# Side-chain changes in a nanobody against ribonuclease HII

The starting design is a 125-residue nanobody modelled against ribonuclease HII from Mesomycoplasma ovipneumoniae. Its CDR3 lies along two target stretches, Met12 to Thr20 and Leu134 to Gln142, while CDR2 meets target Thr20, Leu21, Gln23 and Leu134. All structures and outcomes here come from computation, not from measured binding.

Target sequence: MNTPTILYKENMFKLNIEDTLTQYNKILGIDEAGRDCCVRPLVVAGVVLPKNFKSDLINDSKKLLESKREKAYELIIQNAIEYKIEFASAEYVDEFNPKQATRNLMNKIVKEFNDIDLIITDFEPVTSTNIKQLNLIKGDSQSLNVAAASILAKVARD

Starting nanobody: QVQLQESGGGLVQPGGSLRLSCAASGLTFSDYAMGWFRQAPGKEREFVAMIIVAIDHTDYADSVKGRFTISRDNGKNTVYLQMDSLKPEDTAVYYCAARQYLGGDFSRSEYYDSWGQGTQVTVSS

The predicted pose of the binder on its target:
């Protein structure tokens, strides 16, 4: 009898939630970069990848070396059905605190996509839409599309 | 602390129906995936059904598709398993389970972090 356990190891952080969500045709993953202490500007990215797309290079976006992250960026823009990147200046973030600025950009970026069936985020909800959402704890470790968005945001910010 | 309590098990004749309930507490229900597993004597615990609560996404083991239906009531923090057209091979202890991280295979019992005590379902002629 297997004892149930939450595993906070690399095999638990597989980027495969989209494989379970087969009834959704166009899944938008959203993530931001620049919420780190002392980091500006703020960047939010949205990515729609093809159904059944797989990539080992994207699977661990938080542990990628800078050179591999840039390679993953190129892979994402070459294969994405649709992607968008939005920036907020330091002045904008100062005017709206970082949390509110992030929410504003996420709400803006969703409106730039068409016919989205499901939105997946890294915890933060999109507040201006009725589209179904999955706001995953550590979403960039569970969703390929969110991980791809995270890579786009980080590379674009740098 | 997450707590899960199953109810609704019992003895039923082949072709009959039962509805199992799993009341959950100590969690934000919409953050979880909920699952039903079962274990017959001398066998390993096997996957039956799952639901991702936030988006109402369901899946089933092949052996129960078309006969079992998982559902939920967010107001009661409760998951249900409606079991129709029951067969003797459905005889088992049925366990409710919950997981917060949704990566990985939903049929793997080791990925679920909270478990109920189980409820016995017996299908006999």
């Amino acid at each position: 009898m297997n004892t149930p356990t939450i595993l906070y190891k690399e095999n638990m952080f597989k980027l495969n939630i989209e494989d379970t969500l087969t009834q959704y045709n166009k899944i938008l993953g959203i993530d931001e970069a620049g919420r780190d202490c002392c980091v500006r500007p703020l960047v939010v990215a949205g990515v729609v990848l093809p159904k059944n797309f797989k990539s080992d290079l994207i699977n661990d976006s938080k542990k990628l070396l800078e050179s591999k992250r840039e390679k993953a960026y190129e892979l994402i823009i070459q294969n994405a059905i649709e992607y968008k990147i939005e920036f907020a200046s330091a002045e904008y973030v100062d005017e709206f605190n970082p949390k509110q600025a992030t929410r504003n950009l996420m709400n803006k970026i969703v409106k730039e996509f068409n016919d989205i069936d499901l939105i997946i985020t890294d915890f933060e909800p999109v507040t201006s839409t009725n589209i179904k959402q999955l706001n995953l704890i550590k979403g960039d470790s569970q969703s390929l599309n969110v991980a791809a968005a995270s890579i786009l945001a980080k590379v674009a910010r740098d | 602390q997450v707590q899960l309590q199953e109810s609704g098990g019992g003895l039923v004749q082949p072709g009959g129906s039962l509805r199992l309930s799993c009341a959950a507490s100590g969690l934000t229900f919409s953050d979880y995936a909920m699952g039903w597993f079962r274990q017959a004597p001398g066998k390993e615990r096997e996957f039956v059904a799952m639901i991702i609560v936030a988006i109402d996404h369901t899946d089933y083991a092949d052996s129960v598709k078309g006969r079992f239906t998982i559902s939920r009531d967010n107001g009661k923090n409760t998951v249900y398993l409606q079991m129709d057209s029951l067969k003797p091979e459905d005889t088992a202890v049925y366990y409710c389970a919950a997981r917060q991280y949704l990566g990985g295979d939903f049929s793997r019992s080791e990925y679920y972090d909270s478990w109920g005590q189980g409820t016995q379902v017996t299908v006999s002629s």

Numbering runs sequentially along each chain, without an antibody scheme. Each candidate changes the incumbent, the best nanobody so far, and is compared with it.

## Ser109→Glu

Ser109 in CDR3 has no steady target contact. What does a negative charge do here?

Prediction: The change is expected to help and is kept. Glu109 makes no steady contact either, so the contacts leave the gain unexplained.

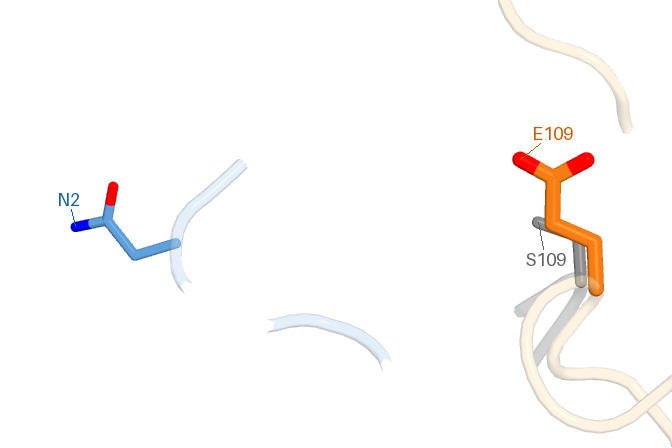
Ser109→Glu with target Asn2; close-ups show old side chains in gray, new ones in orange and target residues in blue. Only one of the repeated predictions is pictured each time, with dashes for its possible hydrogen bonds; the text goes by what most predictions agree on, which may be fewer bonds.

## Gly103→Asp

Gly103 in CDR3 hydrogen-bonds through its backbone to target Gln142. How does aspartate compare?

Prediction: The candidate comes out ahead and becomes the incumbent. Asp103 keeps that bond and rests against target Asn16 and Gln142. The added contact probably outweighs two losses as the pose shifts: binder Tyr101 leaves target Lys138, and binder Tyr111 loses a hydrogen bond to target Asn11.

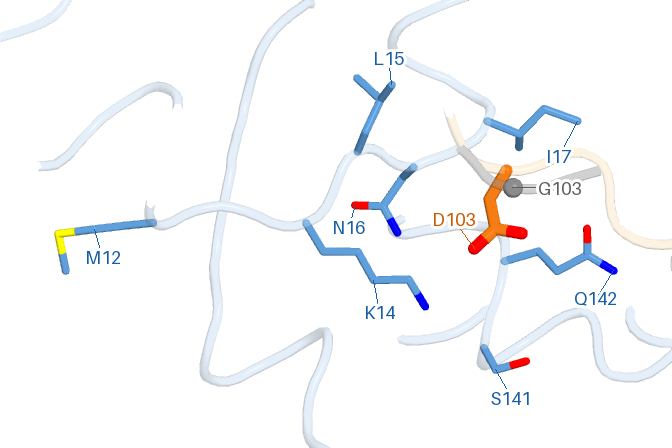
Gly103→Asp with target Lys14, Leu15, Asn16 and Gln142.

## Phe106→Trp

Phe106 in CDR3 rests on target Thr20. What happens with a larger ring?

Prediction: The change is predicted to impair binding. Trp106 reaches target Leu21 as well as Thr20, so lost contact is not the explanation; the extra bulk may fit awkwardly.

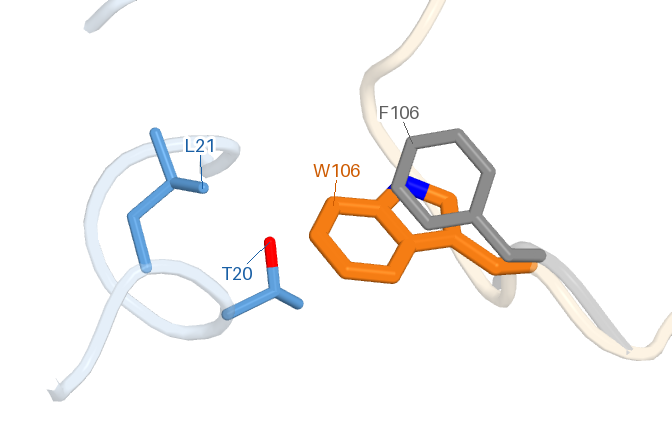
Phe106→Trp with target Thr20 and Leu21, the old binder laid onto the new pose.

## Ile55→Val, Gln100→Tyr and Tyr101→Asp

Ile55 in CDR2 touches target Tyr24, Lys132 and Leu134, with a backbone hydrogen bond to Lys132. In CDR3, Gln100 meets target Ile137 and Tyr101 meets target Gln142. What if all three change?

Prediction: The candidate falls far behind, with no reliable placement on the target. Two loops are altered at once, so no single change can be blamed.

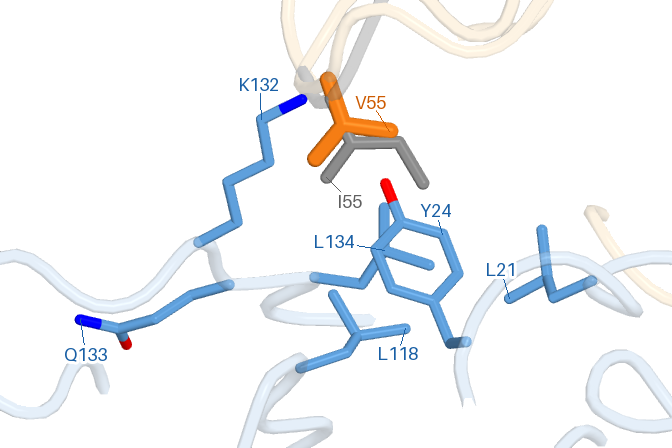
Ile55→Val overlaid on the earlier pose, with target Tyr24, Lys132 and Leu134.

## His57→Ser

His57 in CDR2 lies against target Leu21 and hydrogen-bonds to target Gln23. How does a small polar residue fare?

Prediction: It is expected to hurt badly, and the model finds no convincing pose. Serine probably lacks the reach to do both jobs.

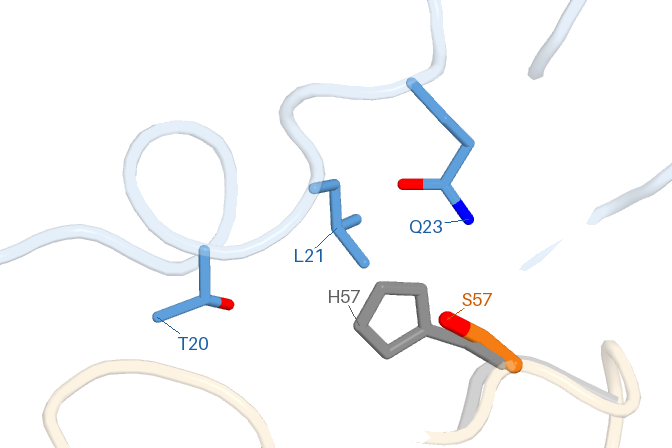
His57→Ser overlaid on the earlier pose, with target Thr20, Leu21 and Gln23.

## Asp31→Phe

Asp31 in CDR1 only grazes target Ile137. What does an aromatic side chain do there?

Prediction: Phe31 is predicted to improve binding and is carried forward. It nestles against target Phe123, Asn135 and Ile137, a largely nonpolar patch that likely suits a ring better than a charge. Binder Tyr101 gains contact with target Ile137 and Lys138, and binder Asp103 bonds to the backbone of target Asn16.

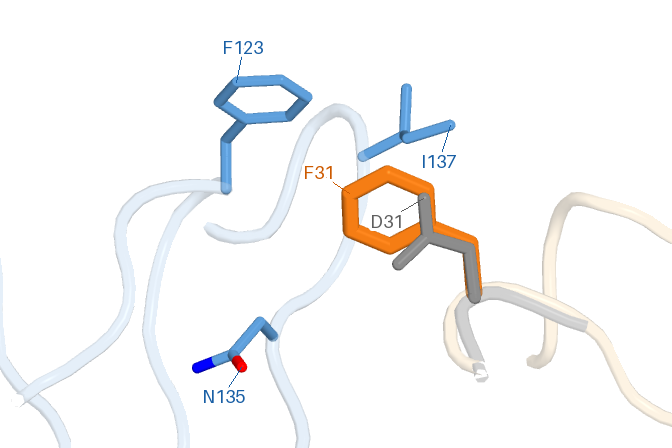
Asp31→Phe with target Phe123, Asn135 and Ile137, the old binder laid onto the new pose.

## Ile55→Val, His57→Ser and Asp103→Ala

Ile55 touches target Tyr24 and Leu134 and bonds to Lys132; His57 meets target Thr20 and Gln23. Asp103 now hydrogen-bonds to the target backbone at Lys14, Leu15 and Asn16. What if all three shrink?

Prediction: The combination is predicted to impair binding severely. The pose shifts: Val55 loses target Leu134 and the Lys132 bond, Ser57 trades target Gln23 for the Thr20 backbone, and Ala103 keeps only target Gln142. Any of these losses could contribute.

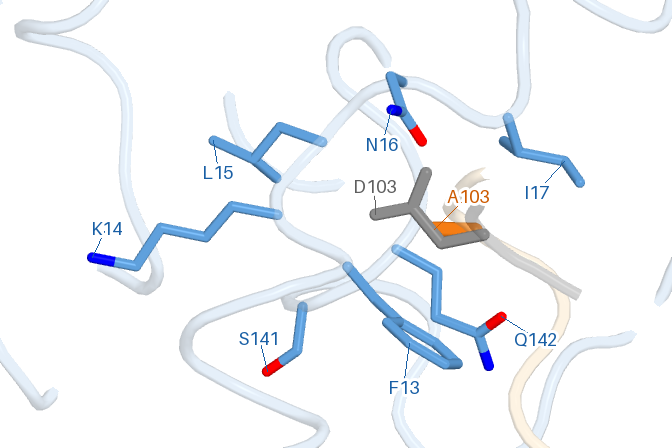
Asp103→Ala with target Lys14, Leu15, Asn16 and Gln142.

## Leu102→Ile

Leu102 in CDR3 contacts target Ile17 and Leu136, and its backbone bonds to target Gln142. What does its isomer do?

Prediction: Ile102 comes out behind despite keeping those contacts. Branching closer to the backbone may nudge the interface, since binder Ile55 loses its bond to target Lys132 and binder Tyr101 leaves target Ile137.

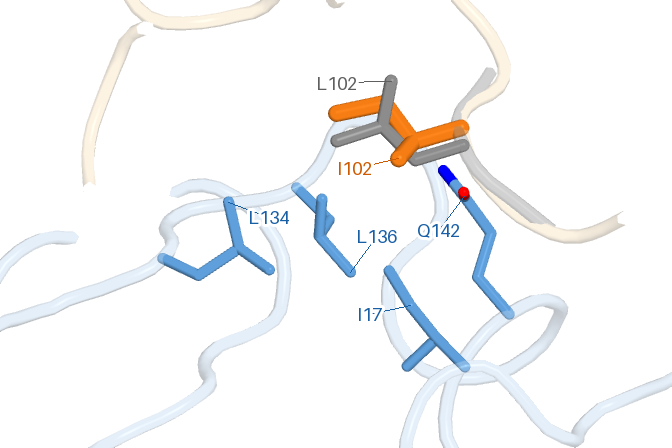
Leu102→Ile with target Ile17, Leu136 and Gln142.

## His57→Thr

His57 leans on target Thr20 and hydrogen-bonds to target Gln23. How does threonine compare?

Prediction: The candidate lands far behind, without a dependable pose. Like serine, threonine is probably too short to stand in for the ring.

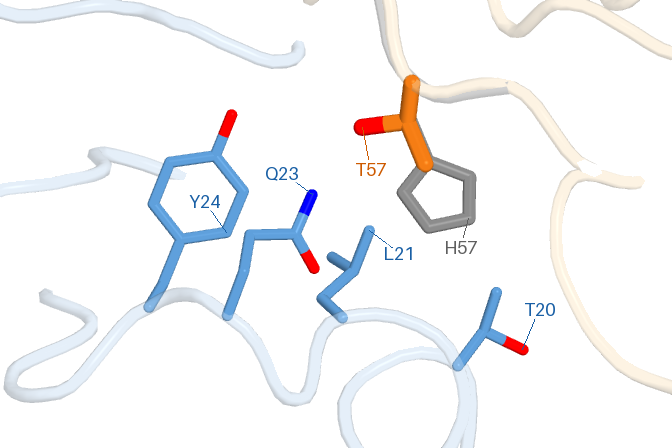
His57→Thr overlaid on the earlier pose, with target Thr20 and Gln23.

## Ile55→Met

Ile55 sits against target Tyr24 and Leu134, its backbone bonded to target Lys132. What about a longer nonpolar side chain?

Prediction: Met55 is expected to hurt greatly, and no trustworthy complex emerges. Nonpolar character alone seems insufficient; isoleucine's compact, branched shape may matter.

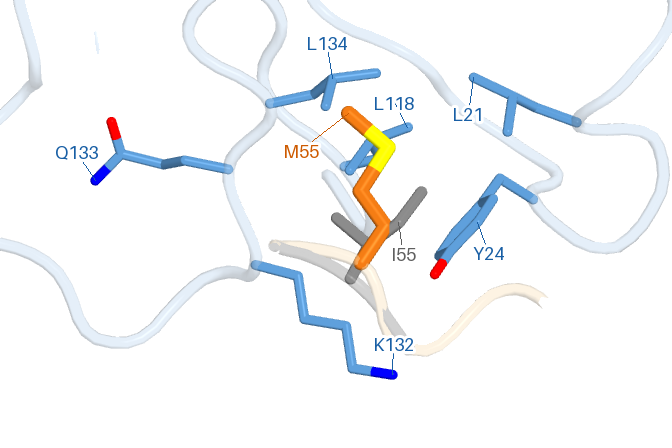
Ile55→Met overlaid on the earlier pose, with target Tyr24, Lys132 and Leu134.

## Asp103→Gly

Asp103 touches target Phe13, Lys14 and Gln142 and bonds to the target backbone from Lys14 to Asn16. What happens on returning to glycine?

Prediction: The reversal is predicted to impair binding. Gly103 merely brushes target Leu15, Asn16, Ile17 and Gln142. The likely cost is the missing carboxylate, a good acceptor for backbone NH groups.

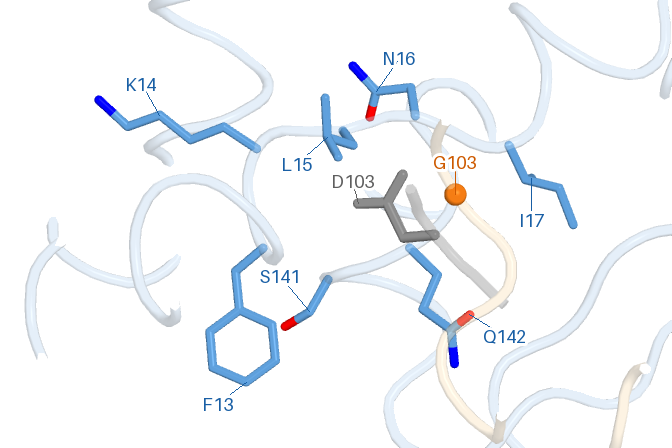
Asp103→Gly with target Lys14, Leu15, Asn16 and Gln142.

## Phe106→Leu, Arg108→Glu and Tyr111→Asp

In CDR3, Phe106 rests on target Thr20, while Arg108 and Tyr111 have no steady target contact. How does a less aromatic, more acidic loop fare?

Prediction: It comes out ahead, and all three changes are kept. Leu106 only skims target Thr20, and neither acid makes a steady contact. Binder Gly104 gains a backbone bond to target Asn16 as binder Asp103 loses its own. Overall charge might contribute, but no change is tested alone.

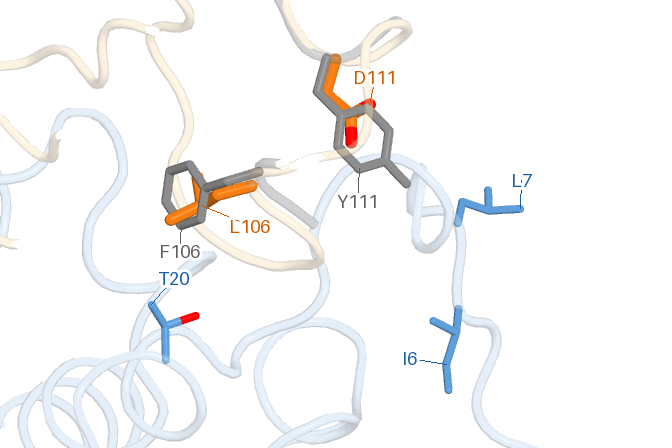
Tyr111→Asp and Phe106→Leu with target Ile6, Leu7 and Thr20.

## Ile52→Leu

Ile52 in CDR2 lightly touches target Thr20, Leu21 and Leu134. What does moving its branch do?

Prediction: The change is expected to hurt considerably. Leu52 brushes only target Leu21, binder Ile55 loses its bond to target Lys132, and binder Asp103 loses its bond to target Leu15. Ile52 may help position the neighboring loops.

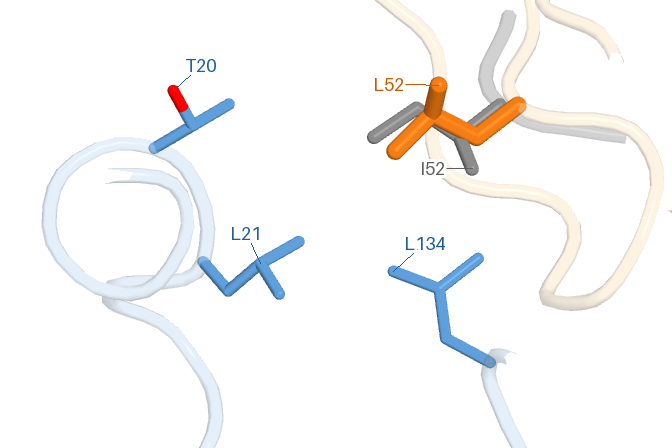
Ile52→Leu with target Thr20, Leu21 and Leu134.

## His57→Ser, Tyr101→Glu and Asp103→Asn

His57 meets target Thr20 and Gln23, Tyr101 lies against target Phe13, Ile137 and Gln142, and Asp103 bonds to the backbone of target Lys14 and Leu15. What if all are replaced?

Prediction: The candidate trails by a wide margin and cannot be placed reliably. His57→Ser alone did the same earlier, so this says little about the other two changes.

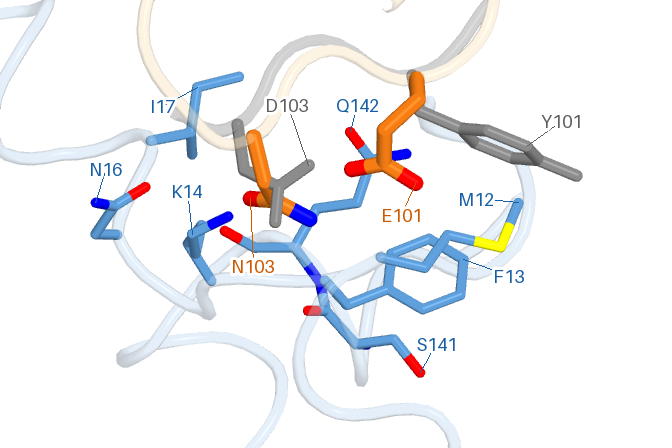
Asp103→Asn and Tyr101→Glu overlaid on the earlier pose, with target Phe13, Lys14 and Gln142.

## Asp103→Arg

Asp103 bonds to the backbone of target Lys14 and Leu15. How does a long, positive side chain compare?

Prediction: Arg103 is predicted to impair binding. It bonds to the backbone of target Leu15 and Ser141 but leaves Lys14, while binder Tyr101 loses target Phe13 and Ile137. Arginine donates hydrogen bonds where aspartate accepts them, and its length probably disturbs the loop.

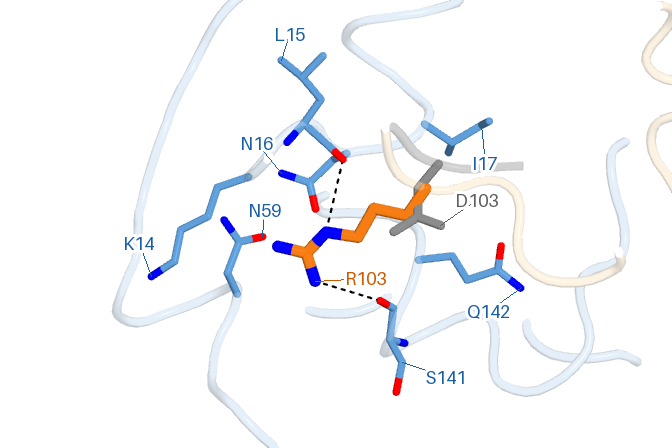
Asp103→Arg with target Lys14, Leu15, Ser141 and Gln142.

## Asp103→Glu

Asp103 contacts target Phe13, Lys14, Leu15 and Gln142. What does the same charge do one carbon farther out?

Prediction: Glu103 comes out far behind. It retains only target Gln142, and binder Tyr101 loses target Phe13. The longer side chain probably misplaces the carboxylate, so charge alone appears insufficient.

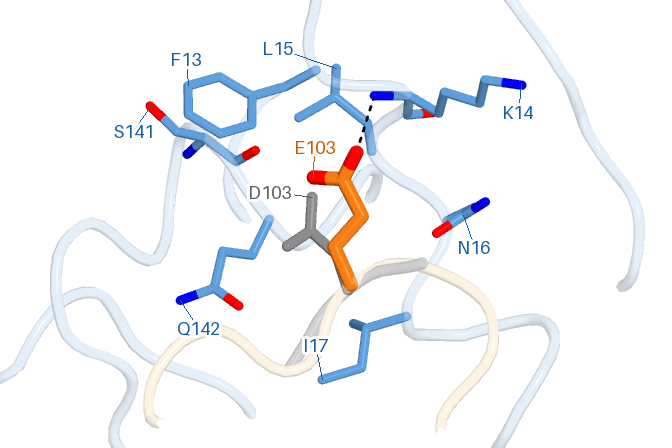
Asp103→Glu with target Phe13, Lys14, Leu15 and Gln142.

## Ile55→Lys

Ile55 rests on target Leu134 and bonds through its backbone to target Lys132. How does lysine fare?

Prediction: It is expected to hurt severely, leaving no credible pose. Like methionine, lysine is long and unbranched, and it also brings charge to a mostly nonpolar site.

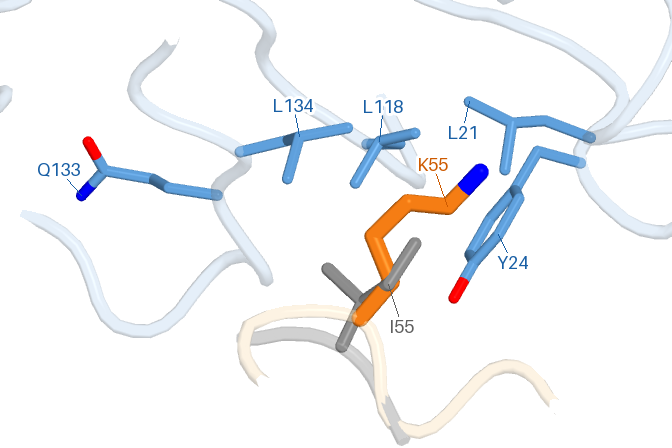
Ile55→Lys overlaid on the earlier pose, with target Leu21, Tyr24 and Leu134.

## The resulting design

The best design carries Asp31→Phe, Gly103→Asp, Phe106→Leu, Arg108→Glu, Ser109→Glu and Tyr111→Asp. It comes out far ahead of the start in the prediction, with a confidently modelled interface.

Final nanobody: QVQLQESGGGLVQPGGSLRLSCAASGLTFSFYAMGWFRQAPGKEREFVAMIIVAIDHTDYADSVKGRFTISRDNGKNTVYLQMDSLKPEDTAVYYCAARQYLDGDLSEEEDYDSWGQGTQVTVSS

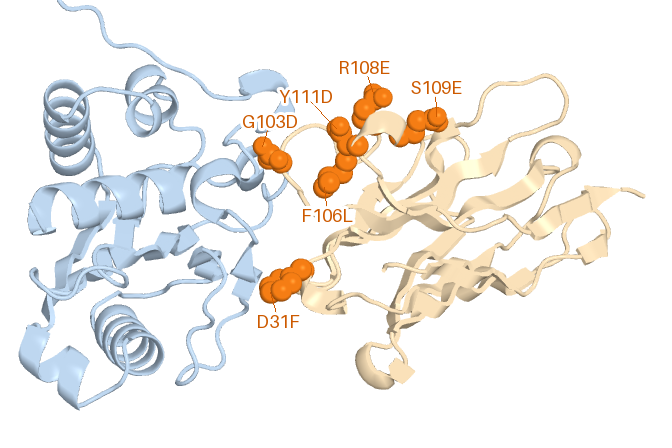
The final complex, target pale blue and binder pale orange, with side chains that differ from the start as orange spheres.

## What does this target want from a binder?

The predictions favor an aromatic ring at binder position 31, against target Phe123, Asn135 and Ile137, and a short acid at 103, facing the backbone of target Lys14 and Leu15. In CDR2 they favor isoleucine at 52 and 55, near target Leu134, and histidine at 57 to span target Thr20 and Gln23.

In CDR3, leucine is preferred at 102, against target Ile17 and Leu136. Binder Gln100 and Tyr101 also carry the interface at target Ile137, though neither is changed alone. Acids at 108, 109 and 111 accompany predicted gains without steady contacts, with only 109 tested separately.

The predictions disfavor long side chains at 55, short ones at 57, tryptophan at 106, and glycine, arginine or glutamate at 103. Even conservative swaps at 52 and 102 fall behind, suggesting that exact shape matters as much as chemical class.